Scientist: The target is a bacterial glutaredoxin family protein, with this sequence: MAQVTVYHQPGCAPCHAVMEYLSRHNVPFTEKNIRTDAQALQELIGLGYSATPVTRIDDQVVLGFDPARLESALRNAGLLS

The starting nanobody is: QVQLVESGGGLVQAGDSLRLSCAASGRTSSIKTMAWFRQAPGKEREFVAAILLTGGNTYYADSVRGRFTISKDNAKNTVNLRMNSLKSEDTAIYYCAAGNFMAVNTLSDEEKYDYWGQGTQVTVSS

Predicted starting complex, target first:
Amino acid sequence: MAQVTVYHQPGCAPCHAVMEYLSRHNVPFTEKNIRTDAQALQELIGLGYSATPVTRIDDQVVLGFDPARLESALRNAGLLS
Amino acid sequence: QVQLVESGGGLVQAGDSLRLSCAASGRTSSIKTMAWFRQAPGKEREFVAAILLTGGNTYYADSVRGRFTISKDNAKNTVNLRMNSLKSEDTAIYYCAAGNFMAVNTLSDEEKYDYWGQGTQVTVSS
Repeated sequence: MAQVTVYHQPGCAPCHAVMEYLSRHNVPFTEKNIRTDAQALQELIGLGYSATPVTRIDDQVVLGFDPARLESALRNAGLLS
Repeated sequence: QVQLVESGGGLVQAGDSLRLSCAASGRTSSIKTMAWFRQAPGKEREFVAAILLTGGNTYYADSVRGRFTISKDNAKNTVNLRMNSLKSEDTAIYYCAAGNFMAVNTLSDEEKYDYWGQGTQVTVSS
């Protein structure tokens, strides 16, 4: 099963847009709040990013709320029909 | 508005099995996730099991994994909890809950669930 993770933080409108997009398309995901989960912040920094949202879909990464990129990455992972 | 109605609770002996059902009615099209929680006397309410209605993925608390099975009946908007090998520590009021979210690592967070049933009592005697 493909793995989807969203790195987010409070007050991040595009983060909410990503998570709403995934839920609307019935895509299960792990949400990681970088303000309350220090390991999540370390993971984001280790990947080379400092802003949210960052969505990992298997080995693909989508920066920000980008519906076209999200759709493409999800289709590549077999999560959209 | 969604209404959840639990059924199937009762008094059983340790080692017995019991099946709980939760029927959802009303505006159910937005519900993505259904779960069971339980509250023993004098304890905080705790997560038991959850199911994603699309895809059917299931999730369990460690204390019930291998003994309890959550399942759904898509045609009837019904979620069931089959409880095998019951122990006295399973004695609790069992609540059905429903929410509109797909973040699977938050399934145990009560605040994620918008709708709750009234609960059904399960009592396991030794």

Colleague: Every structure and binding outcome here is a prediction from modeled complexes, not a measurement.

Scientist: Numbering each chain sequentially, what does A103N in the binder's CDR3 do?

Colleague: It is predicted to destabilize the complex severely. Ala103 rests against the target's Phe29 and Glu31, and with asparagine the model finds no reliable binding arrangement. A larger, polar side chain probably fits poorly where a methyl group sits comfortably.

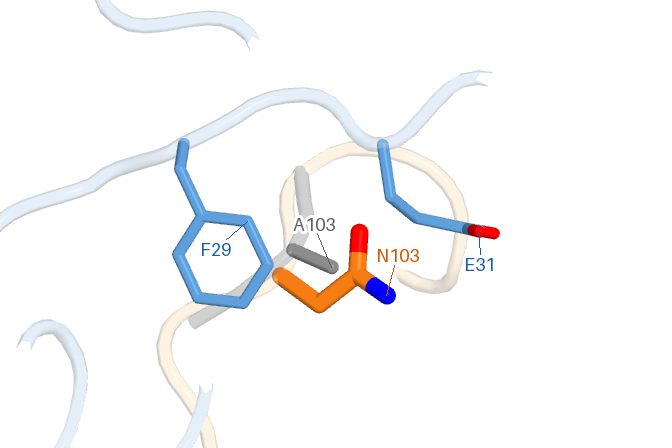
A103N beside target Phe29 and Glu31, with the old side chain gray, the new one orange and target residues blue. In every panel, a dashed line is a polar contact in that particular model; the text follows the consensus of the predictions, so the two can differ.

Scientist: What about I31T, in CDR1?

Colleague: The prediction is essentially unchanged. Neither isoleucine nor threonine keeps a consistent contact with the target, which may explain why the added polarity matters little. The design keeps its isoleucine.

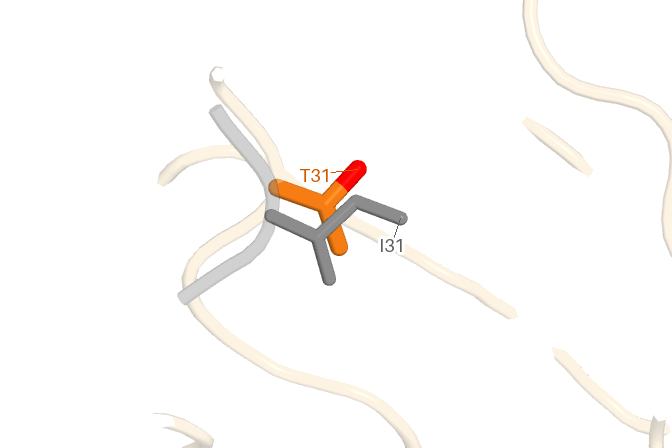
I31T, with no target residue near enough to draw.

Scientist: And T106K, in CDR3?

Colleague: Computed binding stays about level, so the edit is not kept. Threonine and lysine both lie against the target's Glu31. A positive charge beside glutamate might look attractive, but the new lysine forms no salt bridge in the model.

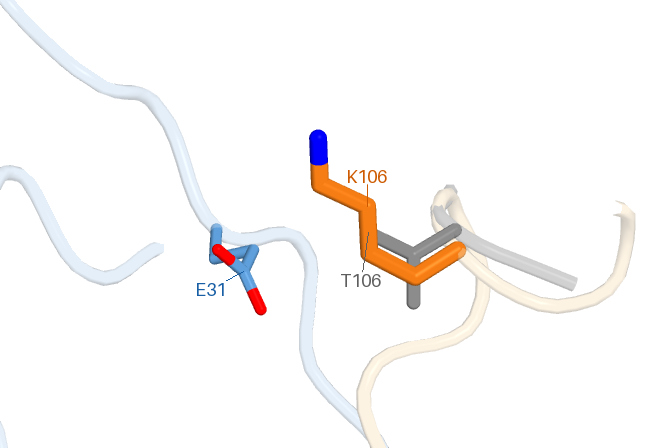
T106K with target Glu31.

Scientist: How does L52S in CDR2 fare?

Colleague: This mutant comes out far behind in the prediction. Leu52 leans on the ring of the target's Pro28, while the serine version has no dependable placement. Serine is short and polar, so it presumably cannot replace that hydrophobic contact.

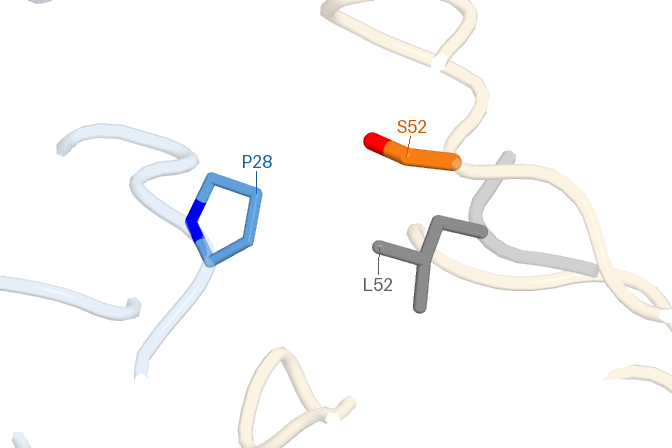
L52S with target Pro28.

Scientist: What happens with N57D in the same loop?

Colleague: It is about even by the score. Asn57 only grazes the target's Met1, and aspartate makes no lasting contact. There seems to be little to lose at this edge, and the negative charge brings no evident gain. Asparagine stays.

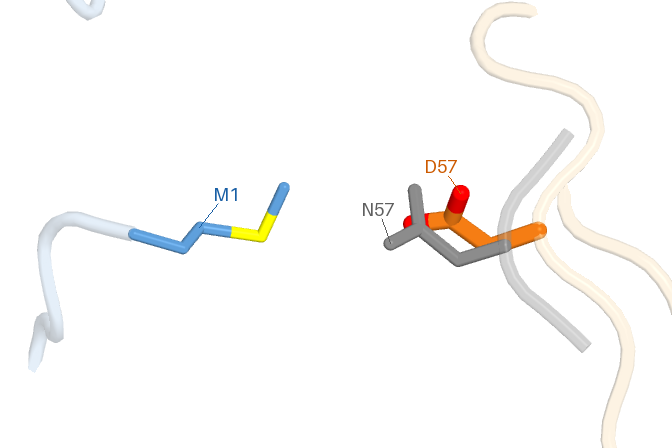
N57D with target Met1.

Scientist: What does K32G do in CDR1?

Colleague: Computed binding goes down sharply. Lys32 hydrogen-bonds to the target's Asn26, and with glycine the complex can no longer be modeled with confidence. Removing the side chain removes that bonding group and may also loosen the loop.

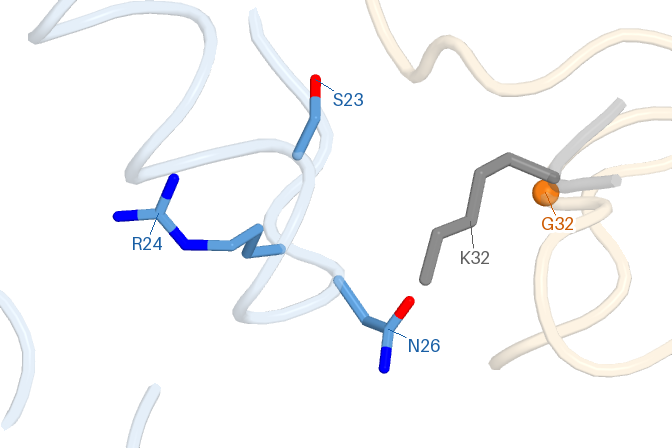
K32G with target Ser23, Arg24 and Asn26.

Scientist: How about M102D in CDR3?

Colleague: It is predicted to impair binding greatly. Met102 nestles against the target's Ser23, Asn26, Val27, Pro28 and Phe29, and its backbone hydrogen-bonds to that of Phe29. The aspartate mutant yields no trustworthy arrangement. A short, charged group is costly to take out of water and likely a poor match for this largely nonpolar patch.

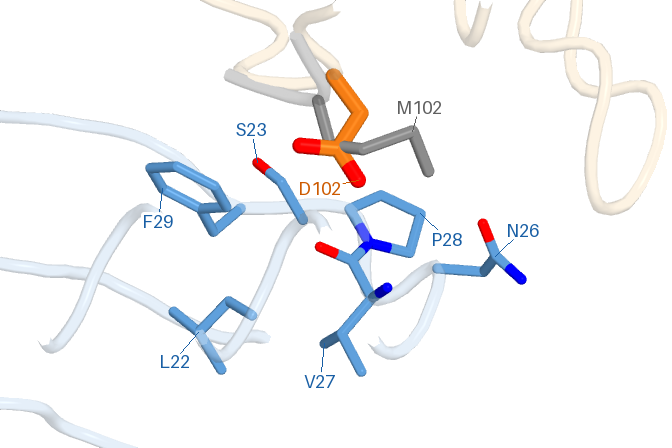
M102D laid onto the earlier design's pose, with target Leu22, Ser23 and Asn26 through Phe29.

Scientist: Back at position 106, what about T106I?

Colleague: That one is far inferior by the score. Thr106 touches the target's Glu31, but with isoleucine the binder's placement becomes uncertain. Since lysine is tolerated, size alone is an unlikely cause. The glutamate may need a neighbor with a polar group, which threonine and lysine both offer.

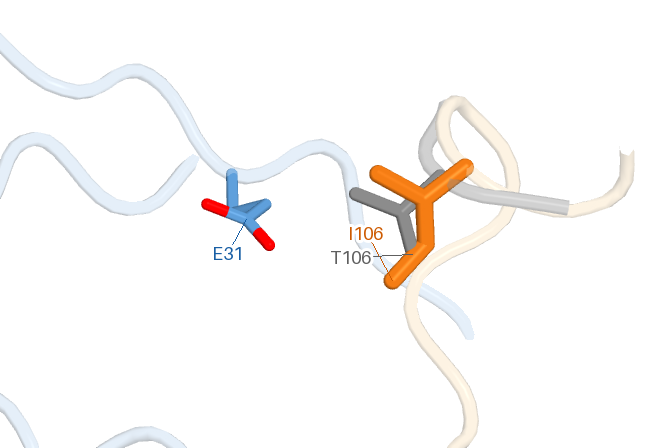
T106I with target Glu31.

Scientist: What comes of N100L in CDR3?

Colleague: It is predicted to stabilize the complex, and this mutant becomes the best design so far. Asn100 has no persistent target contact, and leucine only brushes the target's Ser23. However, the binder's Lys32 gains a hydrogen bond to the Ser23 backbone, and the backbone of its Met102 also bonds to Ser23. I infer that leucine helps indirectly, perhaps by seating the loops better.

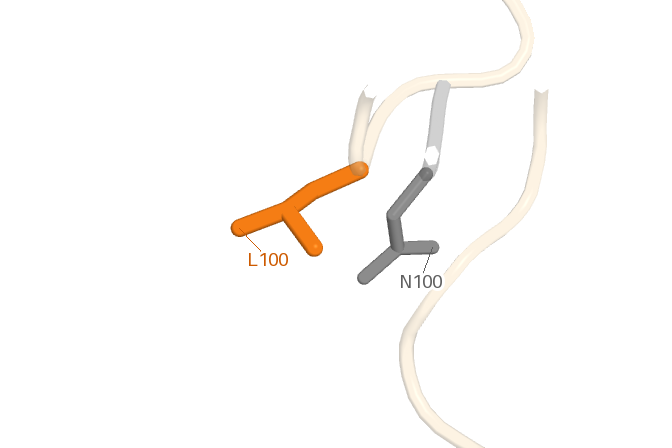
N100L, with no target residue near enough to draw.

Scientist: With Leu100 in place, what does N105D do?

Colleague: It falls far behind the best design so far in the prediction. Asn105 sits against the target's Thr30 and hydrogen-bonds to the Glu31 backbone, whereas aspartate gives no convincing complex. The shapes are similar, but aspartate lacks the amide's hydrogen-bond donor and brings negative charge near a glutamate. Either could contribute.

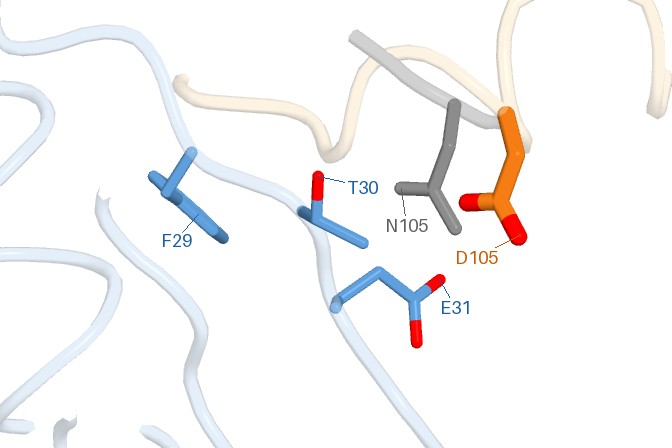
N105D laid onto the earlier design's pose, with target Phe29, Thr30 and Glu31.

Scientist: And K112L, later in CDR3?

Colleague: Computed binding drops steeply. Lys112 forms a salt bridge with the target's Glu31, and the leucine mutant cannot be placed reliably. Leucine has no charge to offer, so the lost pairing is the likely reason.

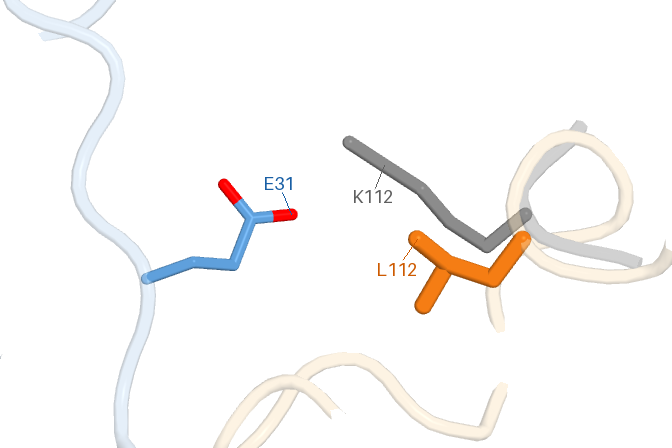
K112L laid onto the earlier design's pose, with target Glu31.

Scientist: How does N57R in CDR2 turn out?

Colleague: It is predicted to improve binding and joins Leu100 in the best design so far. In the preceding design Asn57 has no regular target contact, while arginine just reaches the target's Pro28. Its length may help, since the shorter aspartate made no difference, but so faint a contact doesn't really explain the gain.

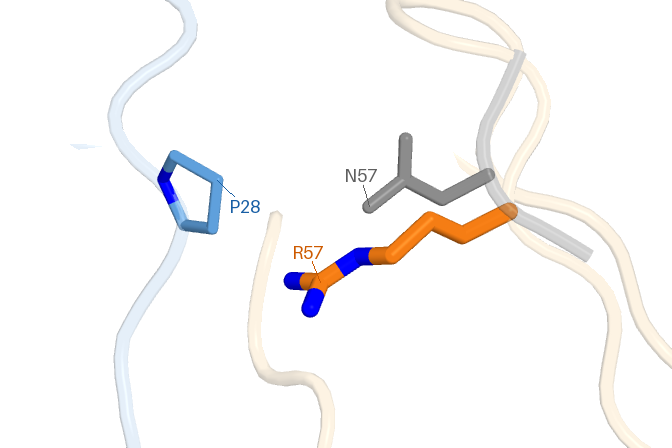
N57R with target Pro28.

Scientist: What if that design takes L100Q?

Colleague: The mutant is inferior by the score, so leucine stays. Both side chains merely skim the target's Ser23, and the losses appear elsewhere. The binder's Thr54 loses a hydrogen bond to the target's Asn26, and its Phe101 comes away from His16 and Met19 on the target's helix. With leucine ahead of both asparagine and glutamine, a hydrophobic residue here may better support the surrounding loops.

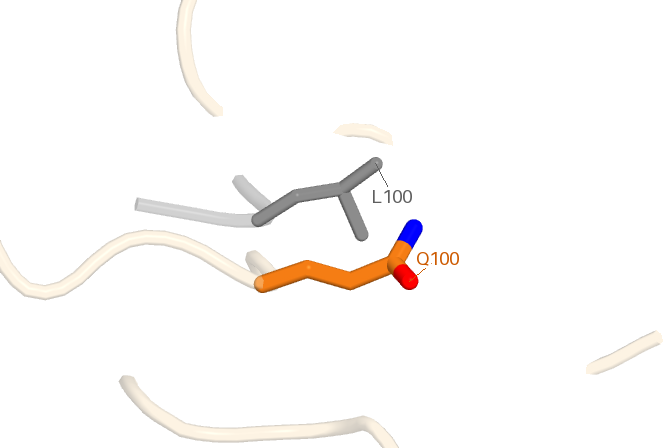
L100Q, with no target residue near enough to draw.

Scientist: What is the result of K32Y in CDR1?

Colleague: It is predicted to destabilize the complex considerably. Lys32 lies against the target's Ser23 and hydrogen-bonds to its backbone and to Asn26. Tyrosine instead bonds to Glu20 and rests on Ser23 and Arg24. The backbone of the binder's Gly55 picks up a bond to Asn26, but Thr54 loses its own, and Met102 loses contact with the target's Val27 and Phe29. The new contacts apparently cannot make up for lysine's bonds and the disturbed packing.

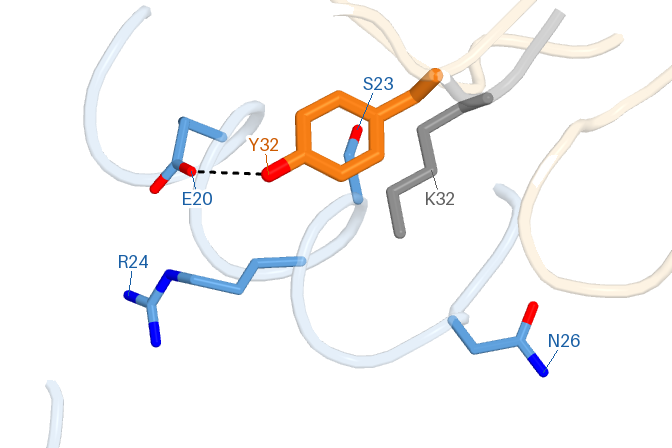
K32Y with target Glu20, Ser23, Arg24 and Asn26.

Scientist: What about M102H in CDR3?

Colleague: It comes out a long way behind in the prediction. Met102 covers the target's Ser23 and Asn26 through Phe29, with its backbone bonding to Ser23 and Phe29. With histidine, no credible arrangement emerges. Taken with aspartate, this suggests that the patch prefers a flexible, nonpolar chain to a polar group, charged or ring-shaped.

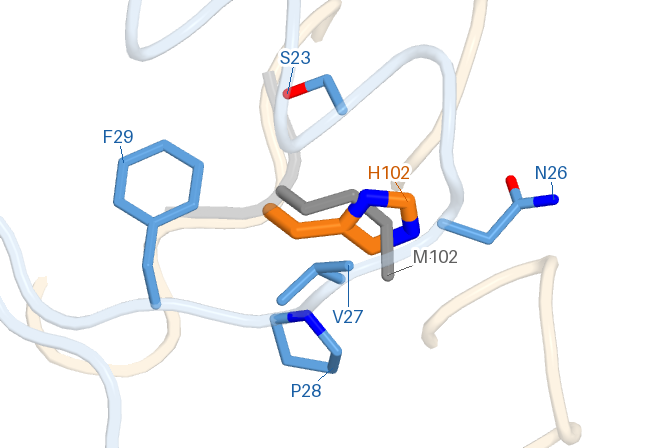
M102H with target Ser23, Asn26, Val27, Pro28 and Phe29.

Scientist: And K32S in CDR1?

Colleague: Computed binding goes down heavily. Lysine links the target's Ser23 backbone and Asn26, while serine leaves the binder's position unresolved. Serine can hydrogen-bond but is probably too short. Glycine, tyrosine and serine all fare badly, which points to a need for lysine's flexible reach and terminal amine.

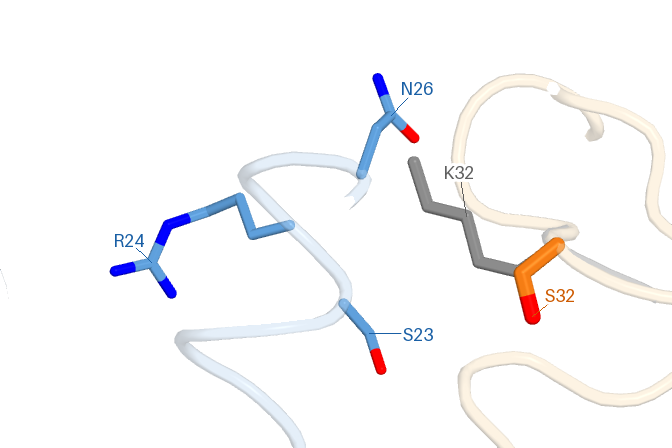
K32S laid onto the earlier design's pose, with target Ser23, Arg24 and Asn26.

Scientist: Which design is best overall?

Colleague: The one carrying N57R/N100L. It is far superior to the start by the score, and its interface is modeled with confidence. Its sequence is: QVQLVESGGGLVQAGDSLRLSCAASGRTSSIKTMAWFRQAPGKEREFVAAILLTGGRTYYADSVRGRFTISKDNAKNTVNLRMNSLKSEDTAIYYCAAGLFMAVNTLSDEEKYDYWGQGTQVTVSS

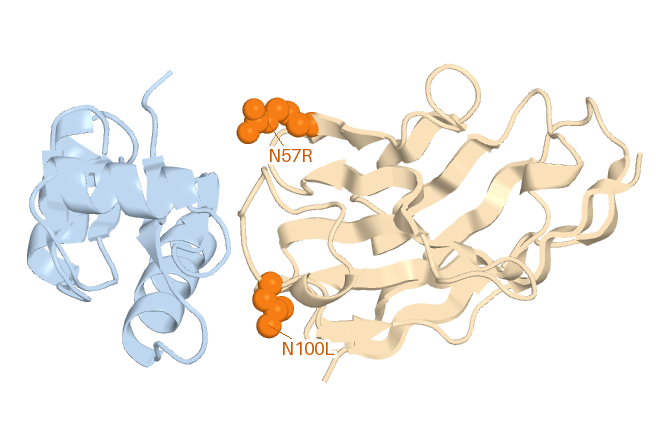
The whole final complex, with the target pale blue, the binder pale orange and the N57R/N100L side chains as orange spheres.

Scientist: So what does this target want from a binder?

Colleague: The predictions favor a CDR3 lying along the target's stretch from Asn26 to Glu31. The binder's Met102 and Val104 pair with the Phe29 backbone and supply nonpolar packing, with a small Ala103 between them, while Phe101 covers His16, Met19 and Glu20 on the target's helix. Polar partners flank this core. The binder's Lys32 bonds to Ser23 and Asn26, and Thr54 also bonds to Asn26. The target's Glu31 is served by a neutral amide at 105, a polar side chain at 106 and a positive charge at 112.

Outside the main contacts, the predictions favor hydrophobic Leu100 and long Arg57, and they favor keeping Leu52, which meets the target's Pro28 in the starting design. They argue against polar replacements at 52, 100, 102 and 103, an acid at 105, purely hydrophobic side chains at 106 or 112, and short or aromatic substitutes for Lys32.